The target was a Gcp-like domain-containing protein from Candidatus Falkowbacteria, and the sequence used may be just one domain of it. Its site was a mostly helical surface with an adjoining loop near the C-terminus, and the binder was a 68-residue helical minibinder. All structures and binding effects described here were computed, and none was measured.

Target sequence: MNLVIATENNKYFAVGLGGRKLQSFEILEERYQQSERLLDEIEKIIKKDKNELSDLGRIIVVIGPGDFSALRIGVATANALAYSLGIEVVGVRLNTWWLYLSYEQRLKKVWKVGLRQAQADTSKVKWVEPEYGREPNIG

Starting binder: DEEELKEFIKFIFSLAREGGGKRYEDLIFAAYEIKVIILVAKRAGNKPLEKAAEKLLKEVKEELKKLQ

Here is the predicted structure of the unmutated complex.
Amino acid sequence: MNLVIATENNKYFAVGLGGRKLQSFEILEERYQQSERLLDEIEKIIKKDKNELSDLGRIIVVIGPGDFSALRIGVATANALAYSLGIEVVGVRLNTWWLYLSYEQRLKKVWKVGLRQAQADTSKVKWVEPEYGREPNIG
Amino acid sequence: DEEELKEFIKFIFSLAREGGGKRYEDLIFAAYEIKVIILVAKRAGNKPLEKAAEKLLKEVKEELKKLQ
């Protein structure tokens, strides 16, 4: 069973659950993203499907481009879950053309790309990095 | 598996260094990431990870005190 996490901006975050296809998902409008809130929603969607965290076999997470602070929350949560559960994590880079899609359609693209990347890469990746969408102190 | 956790946390430190380069800022970022690990370990019921991450957070906080 796969989990997808998308936190590429600070206005919305998304979680999704499924097998070969994305079966359940939530798009949540939240100005402040915190790991406690993200974890609460992940546990809720898993419980809604009558599953447990231990049923996860892979995590797909958006690594960018986007707001680095928001991306960091999703990536840190995905890495910590994957490490704690002993499962792989797959990072997905958003395509700029996906900016024209609804959040639901974008999440489905992330799902499809993440699964294809996992199938193509036979080595298990222990953790992923967010991509820098830089704003170092430009004053 | 304490050694593997240390490697994971070294990876977290490397992410912090890429974000700014100053030791103080690197440690602040690392502390945040370790707090996320503690939260996840508590929710997953992973007591060994929780305990190891709390120990590492204490070490990071001690390093922060040396810089202030």

At the outset, the binder's first helix laid F8, F11 and L15 along the target's N79, Y83 and the loop from W127 to Y132. Its second helix set V36, L39 and V40 against the target's helices, flanked by salt bridges from binder E33 to target R72 and from binder R43 to target D40 and E43. Each mutant was made from the running best, initially this design, and compared with it. Mutations always refer to the binder.

The first mutant combined F11N and G19M, and predicted binding was essentially unchanged. F11 had lain across the target's W127, V128 and E129, whereas the smaller asparagine reached only W127. Methionine added packing against target Y132, although binder L15 and E18 lost contacts with that tyrosine. The gains and losses may have offset each other, or this edge may have contributed little.

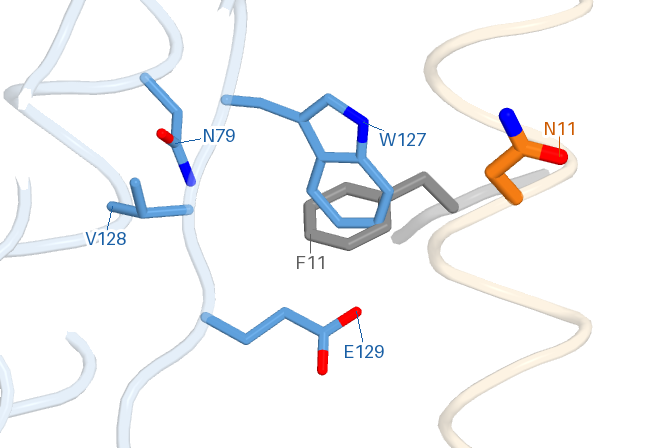
F11N near target N79, W127, V128 and E129, with the old side chain gray, the new one orange and target residues blue, as in all close-ups. Throughout, dashed lines are the polar contacts of just the one model drawn; the text follows the consensus of the predictions, so the two can differ.

E33A with V36S also left predicted binding about where it was. Alanine gave up the salt bridge to target R72, and serine only grazed the target where valine had packed against S35 and A76. Neither original side chain seemed essential. Surface salt bridges often add little, because both charges are already well satisfied by water.

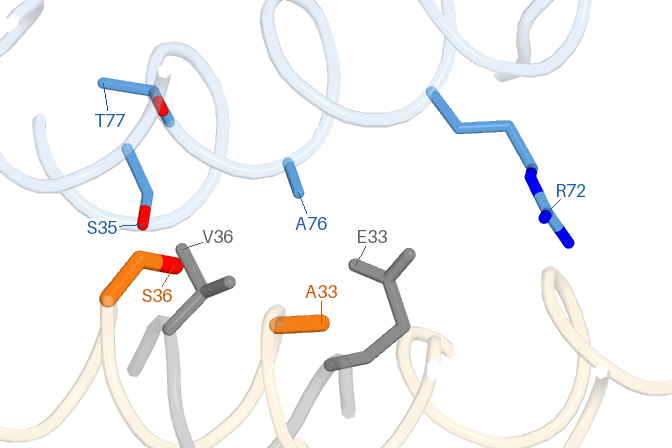
V36S and E33A with target S35, R72, A76 and T77.

For F8Y and L15I, predicted binding was unchanged. The tyrosine in helix 1 kept phenylalanine's contacts with target N79 and W127 but not Y83. Isoleucine still met target E129, while losing P130 and the backbone hydrogen bond to Y132. These conservative swaps apparently preserved enough of the packing.

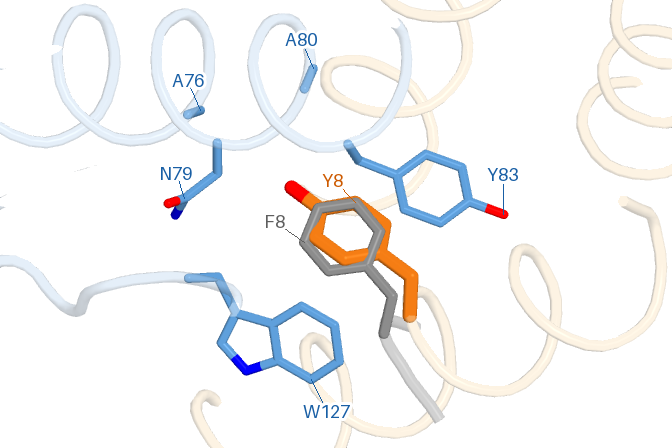
F8Y among target A76, N79, A80, Y83 and W127.

Pairing E33K with N46D reduced predicted binding. The complex could not be modelled with confidence, so only the old contacts offered clues. E33 had paired with target R72, and N46, in the loop after helix 2, had hydrogen-bonded to the backbone of target S84. Since removing the charge at 33 had been tolerated, the likelier causes were repulsion between lysine and R72, or aspartate's inability to donate a hydrogen bond.

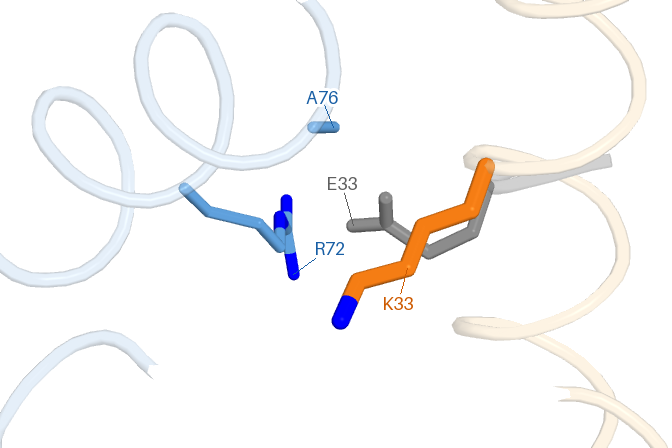
E33K laid onto the earlier design's pose, beside target R72 and A76.

The next mutant carried F11R, V40F, R43H and N46Q, and predicted binding was reduced. No reliable binding pose emerged. V40 had nestled against target L39, A80 and L81, where a phenyl ring might not fit, and histidine was probably too short and too weakly charged to replace R43's salt bridges. The contacts of F11 and N46 were also at stake, so no single mutation could be blamed.

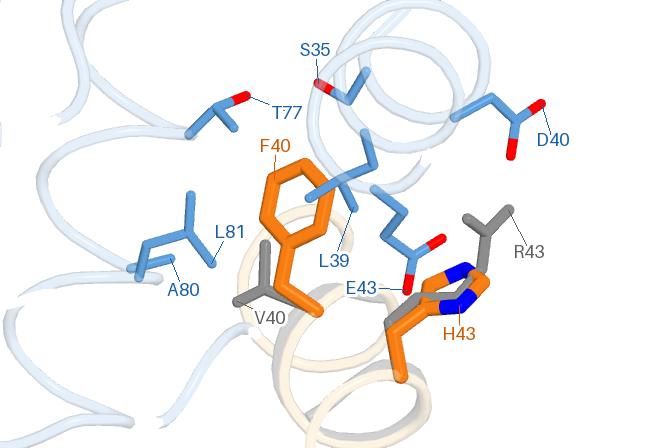
V40F and R43H laid onto the earlier design's pose, with target S35, L39, D40, E43, T77, A80 and L81.

E4R and E33S together made no appreciable difference to predicted binding. Near the start of helix 1, arginine leaned on target Y83 just as glutamate had, suggesting that this contact did not depend on charge. Serine at 33 merely brushed target A76 and A80, and the R72 salt bridge again appeared dispensable.

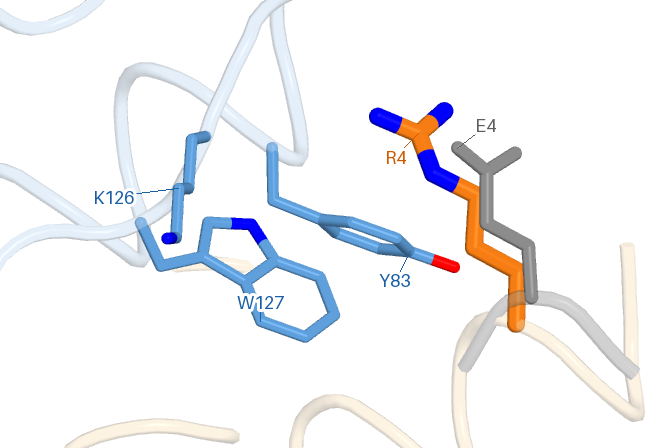
E4R near target Y83, K126 and W127.

With F11V, E18S, E33P and R43M, predicted binding stayed roughly level. Valine retained only target W127, serine left target Y132 and ended a close approach between like charges with E129, and proline, usually awkward in a helix, lost the R72 bridge. Methionine traded R43's salt bridges for packing against target E43 and L53. That nonpolar contact may have compensated for some losses.

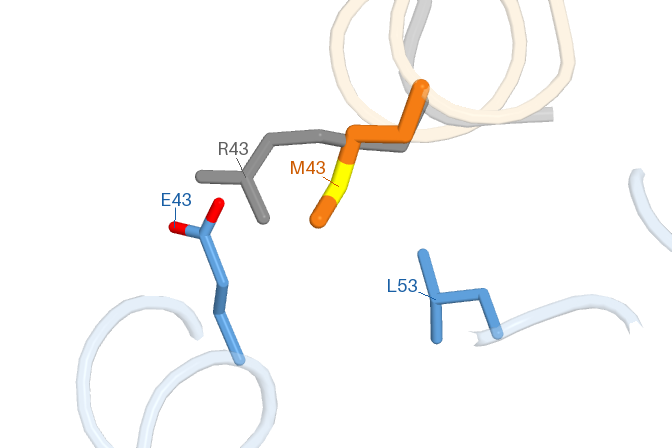
R43M with target E43 and L53, the old binder laid onto the new pose.

L5H and F11Q left predicted binding unchanged. Both replaced greasy packing with hydrogen bonding: histidine to target Y83, where the backbone hydrogen bond also persisted, and glutamine to target W127. A new hydrogen bond must displace one made with water, which may explain why the exchange brought no net gain.

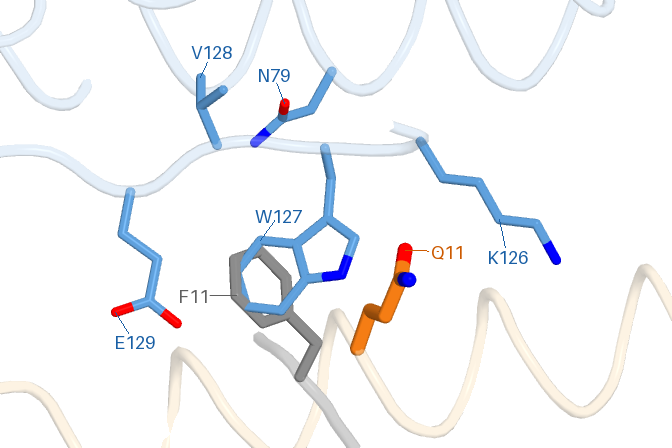
F11Q with target N79, K126, W127, V128 and E129.

After E4Y and E33Q, predicted binding was much the same. Tyrosine took over glutamate's packing on target Y83. Glutamine kept target A76 and swapped the R72 salt bridge for packing and a hydrogen bond with N79, while binder E7 formed a salt bridge with target K126. The polar contacts were rearranged without evident benefit.

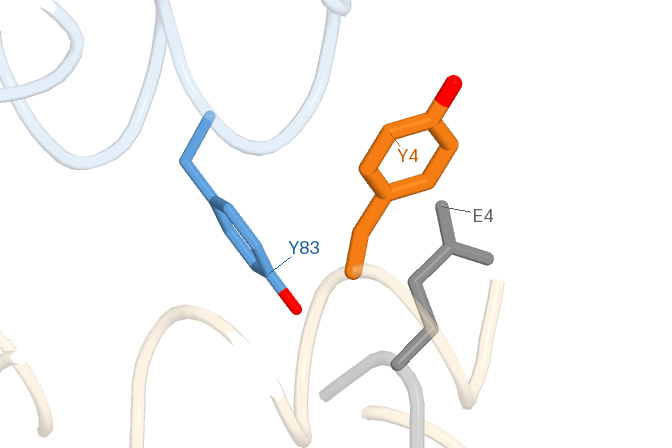
E4Y beside target Y83, the old binder laid onto the new pose.

The F29L and V40I mutant showed no real change in predicted binding. In helix 2, leucine rested against target R72 as phenylalanine had. Isoleucine kept valine's contacts with target L39, A80 and L81 and extended to S84, so this hydrophobic patch seemed to have room for an extra methyl group.

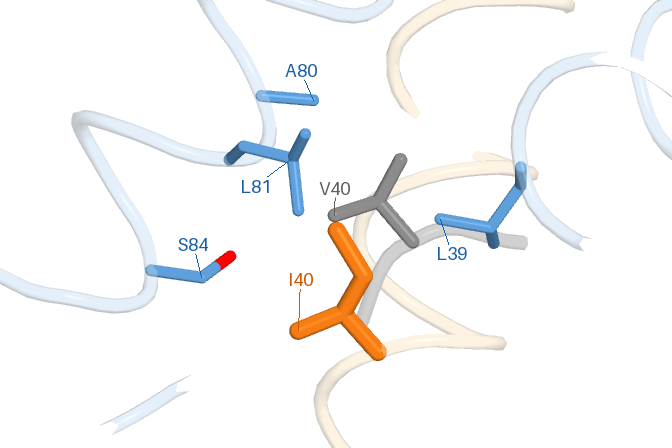
V40I against target L39, A80, L81 and S84.

E7H was then tried with F8Y, and predicted binding was unchanged. E7 had only skimmed target K126 and W127, and histidine made no consistent contact, so there was little to lose. This time tyrosine at 8 kept target N79, Y83 and W127, further evidence that either aromatic ring could serve there.

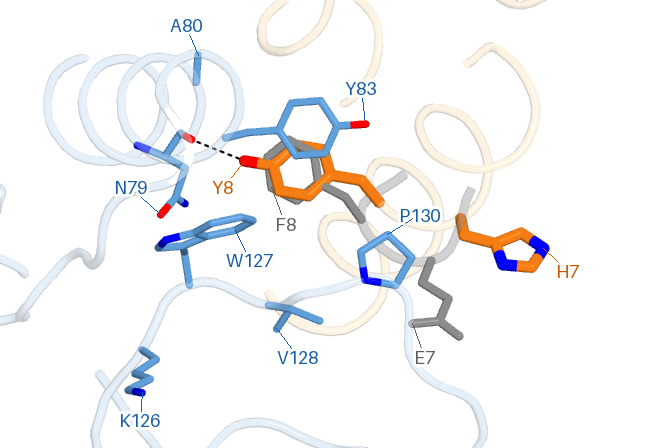
F8Y and E7H with target N79, A80, Y83, K126, W127, V128 and P130.

Under E4M and F29Y, predicted binding held steady. Position 4 exchanged packing on target Y83 for a backbone hydrogen bond, and tyrosine at 29 added target A76 to its contact with R72. Meanwhile binder F8 and L15 lost packing against the target's loop, possibly cancelling any gain.

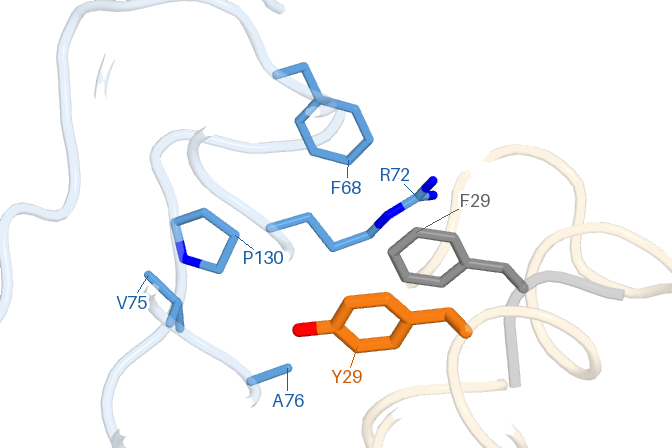
F29Y with target F68, R72, V75, A76 and P130.

D1L and L39Y produced no notable shift in predicted binding. The binder's first residue remained at the fringe of target Y83. Binder L39 had packed against target E36 and L39; the longer tyrosine left E36, reached L53 and hydrogen-bonded to E43. The contacts did not explain why this extra reach brought no benefit.

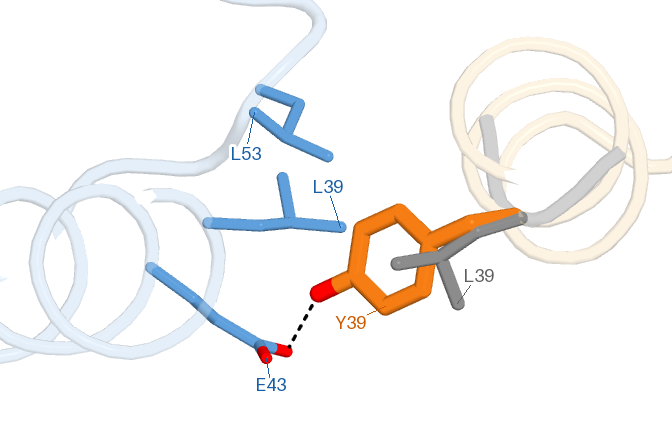
L39Y with target L39, E43 and L53, the old binder laid onto the new pose.

Y32A and A44L came next, and predicted binding was greatly improved. Binder Y32 had made only glancing contact with target S35 and I73, and alanine just grazed I73. At the far end of helix 2, A44 had scarcely reached target S84, whereas leucine packed against L53 and L85. Elsewhere, binder E4 gained target W127 and E7 bridged to K126, though L5 lost its backbone hydrogen bond to Y83. Leucine plausibly covered an unused hydrophobic patch, and removing the bulky ring may have let the helix settle, but the two effects were not separated. This mutant became the running best.

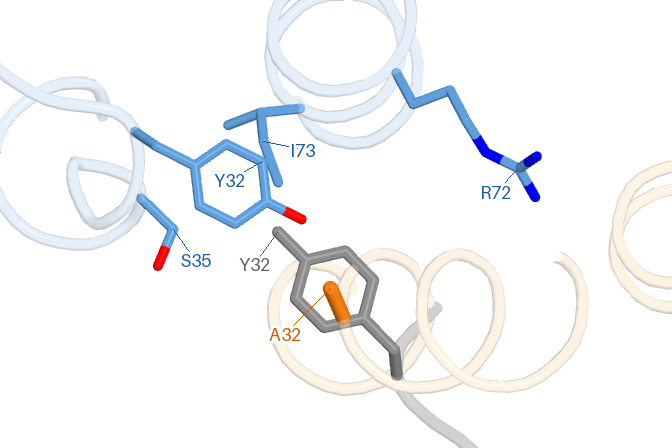
The binder's Y32A with the target's own Y32, S35, R72 and I73.

On that background, E4L, L15Q, K22G and V36A improved predicted binding further. Leucine at 4 kept target Y83 and W127 and added K126, offering a nonpolar surface suited to aromatic rings and a lysine stem. Glutamine at 15 retained target E129, and loop position 22 had no stable target contact before or after. Alanine at 36 only brushed target S35, A76 and T77, where valine had packed. L4 was an appealing explanation, but no mutant isolated it, and all four mutations were carried into the new running best.

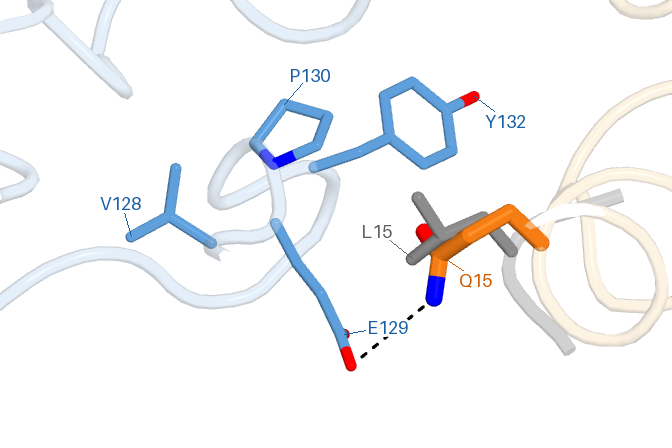
L15Q with target V128, E129, P130 and Y132.

When E7V was combined with F29Y, predicted binding was reduced. Valine stayed on target W127 but lost the salt bridge to K126. Tyrosine kept target R72 while moving from S69 to F68, and binder F8 lost target A80. Both positions had tolerated changes earlier, so the bridge, absent from the starting design, or the fit around 29 may have mattered more in this background.

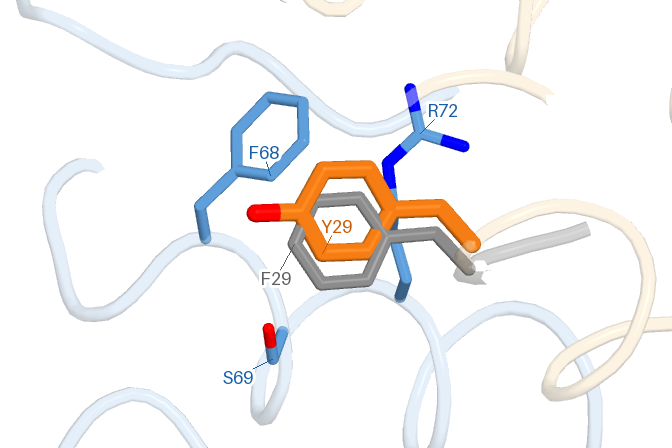
F29Y with target F68, S69 and R72.

A32K with L49A sharply reduced predicted binding, and no dependable pose was obtained. Lysine put a long, charged side chain where alanine had sat near target I73, not far from the positive R72. L49, in helix 3, had packed against target Y83, and shortening it probably removed that contact and may have loosened the binder's own fold.

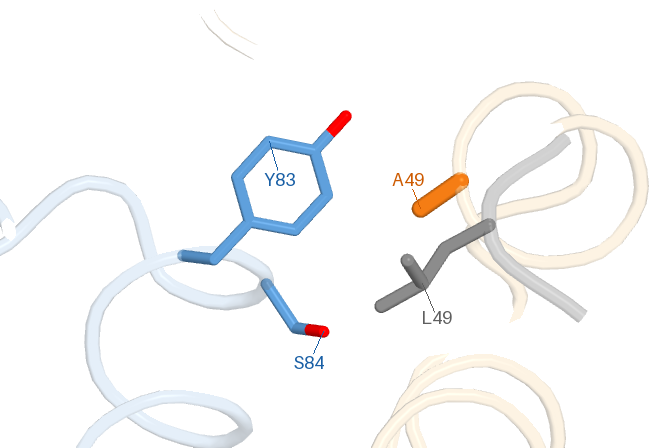
L49A near target Y83 and S84.

A mutant bearing L4E, F29I, A32K and P48K had reduced predicted binding. Glutamate at 4 gained a salt bridge to target K126 but lost packing on W127, and isoleucine at 29 kept target R72 but lost S69. Lysine at 32 only skimmed target I73, and position 48 stayed out of steady contact. Lost packing was a plausible cause. Because a pose survived here with K32, the previous mutant's larger drop probably involved L49A.

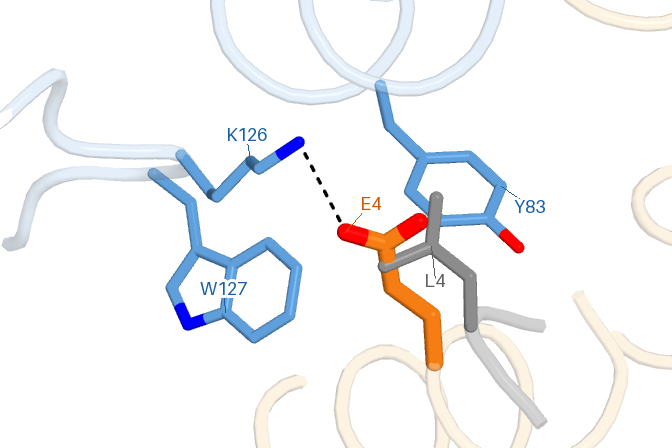
L4E with target Y83, K126 and W127.

With D1N, A32E, A36L and R43E, predicted binding was greatly reduced, and the binder could not be placed confidently. D1 had been peripheral, but R43E set a negative charge facing target D40 and E43, its former salt-bridge partners. Repulsion there would fit the earlier tolerance of neutral methionine. Glutamate at 32 and leucine at 36 may also have crowded the target near I73, A76 and T77.

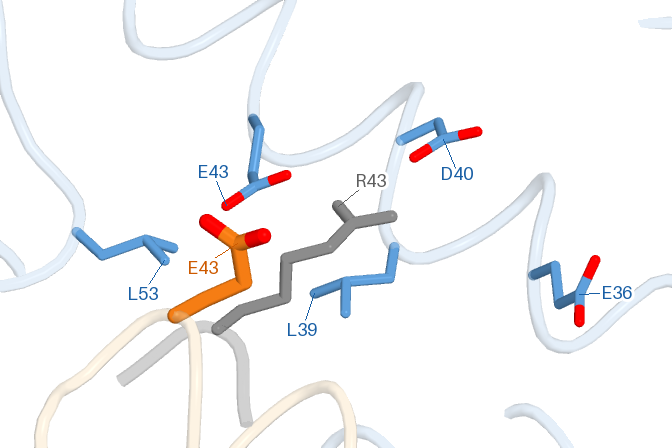
R43E with target E36, L39, D40, E43 and L53.

The best design overall carried Y32A and A44L followed by E4L, L15Q, K22G and V36A, and its predicted binding was greatly improved over the start, with a confidently modelled interface.

Final binder: DEELLKEFIKFIFSQAREGGGGRYEDLIFAAAEIKAIILVAKRLGNKPLEKAAEKLLKEVKEELKKLQ

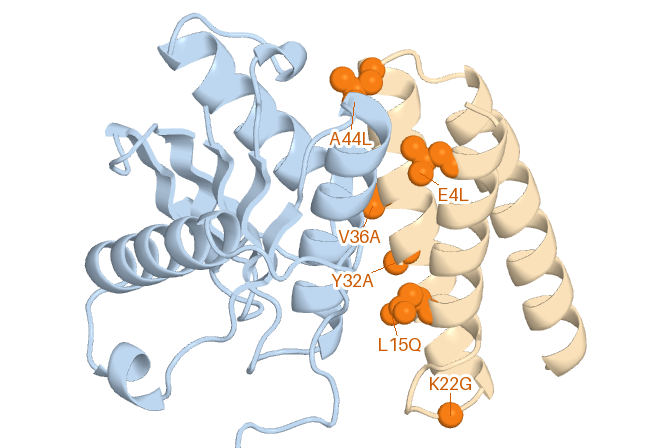
The whole final complex, with the target pale blue, the binder pale orange and side chains that differ from the start as orange spheres.

Taken together, the predictions favored a binder that covered two regions of this target with nonpolar side chains. One was the aromatic surface of target Y83 and W127, met by leucine at binder position 4 and an aromatic ring at 8, with L5 and L49 also against Y83. The other spanned target L39, L53, A80, L81 and L85, and suited valine or isoleucine at binder position 40 and leucine at 44. Small residues at 32 and 36 accompanied the improvements, although mutations always came in groups and individual credit remained uncertain.

Around that packing, the favored design kept E7 opposite target K126, F29 against S69 and R72, R43 opposite D40 and E43, and N46 hydrogen-bonded to S84. Binder positions 11, 15 and 33 accepted varied neutral residues, and extra hydrogen bonds gave no evident advantage. The predictions argued for avoiding a positive charge at 33 or a negative one at 43, charged residues at 32, bulky ones at 36 or 40, replacement of N46, and loss of the leucine at 49.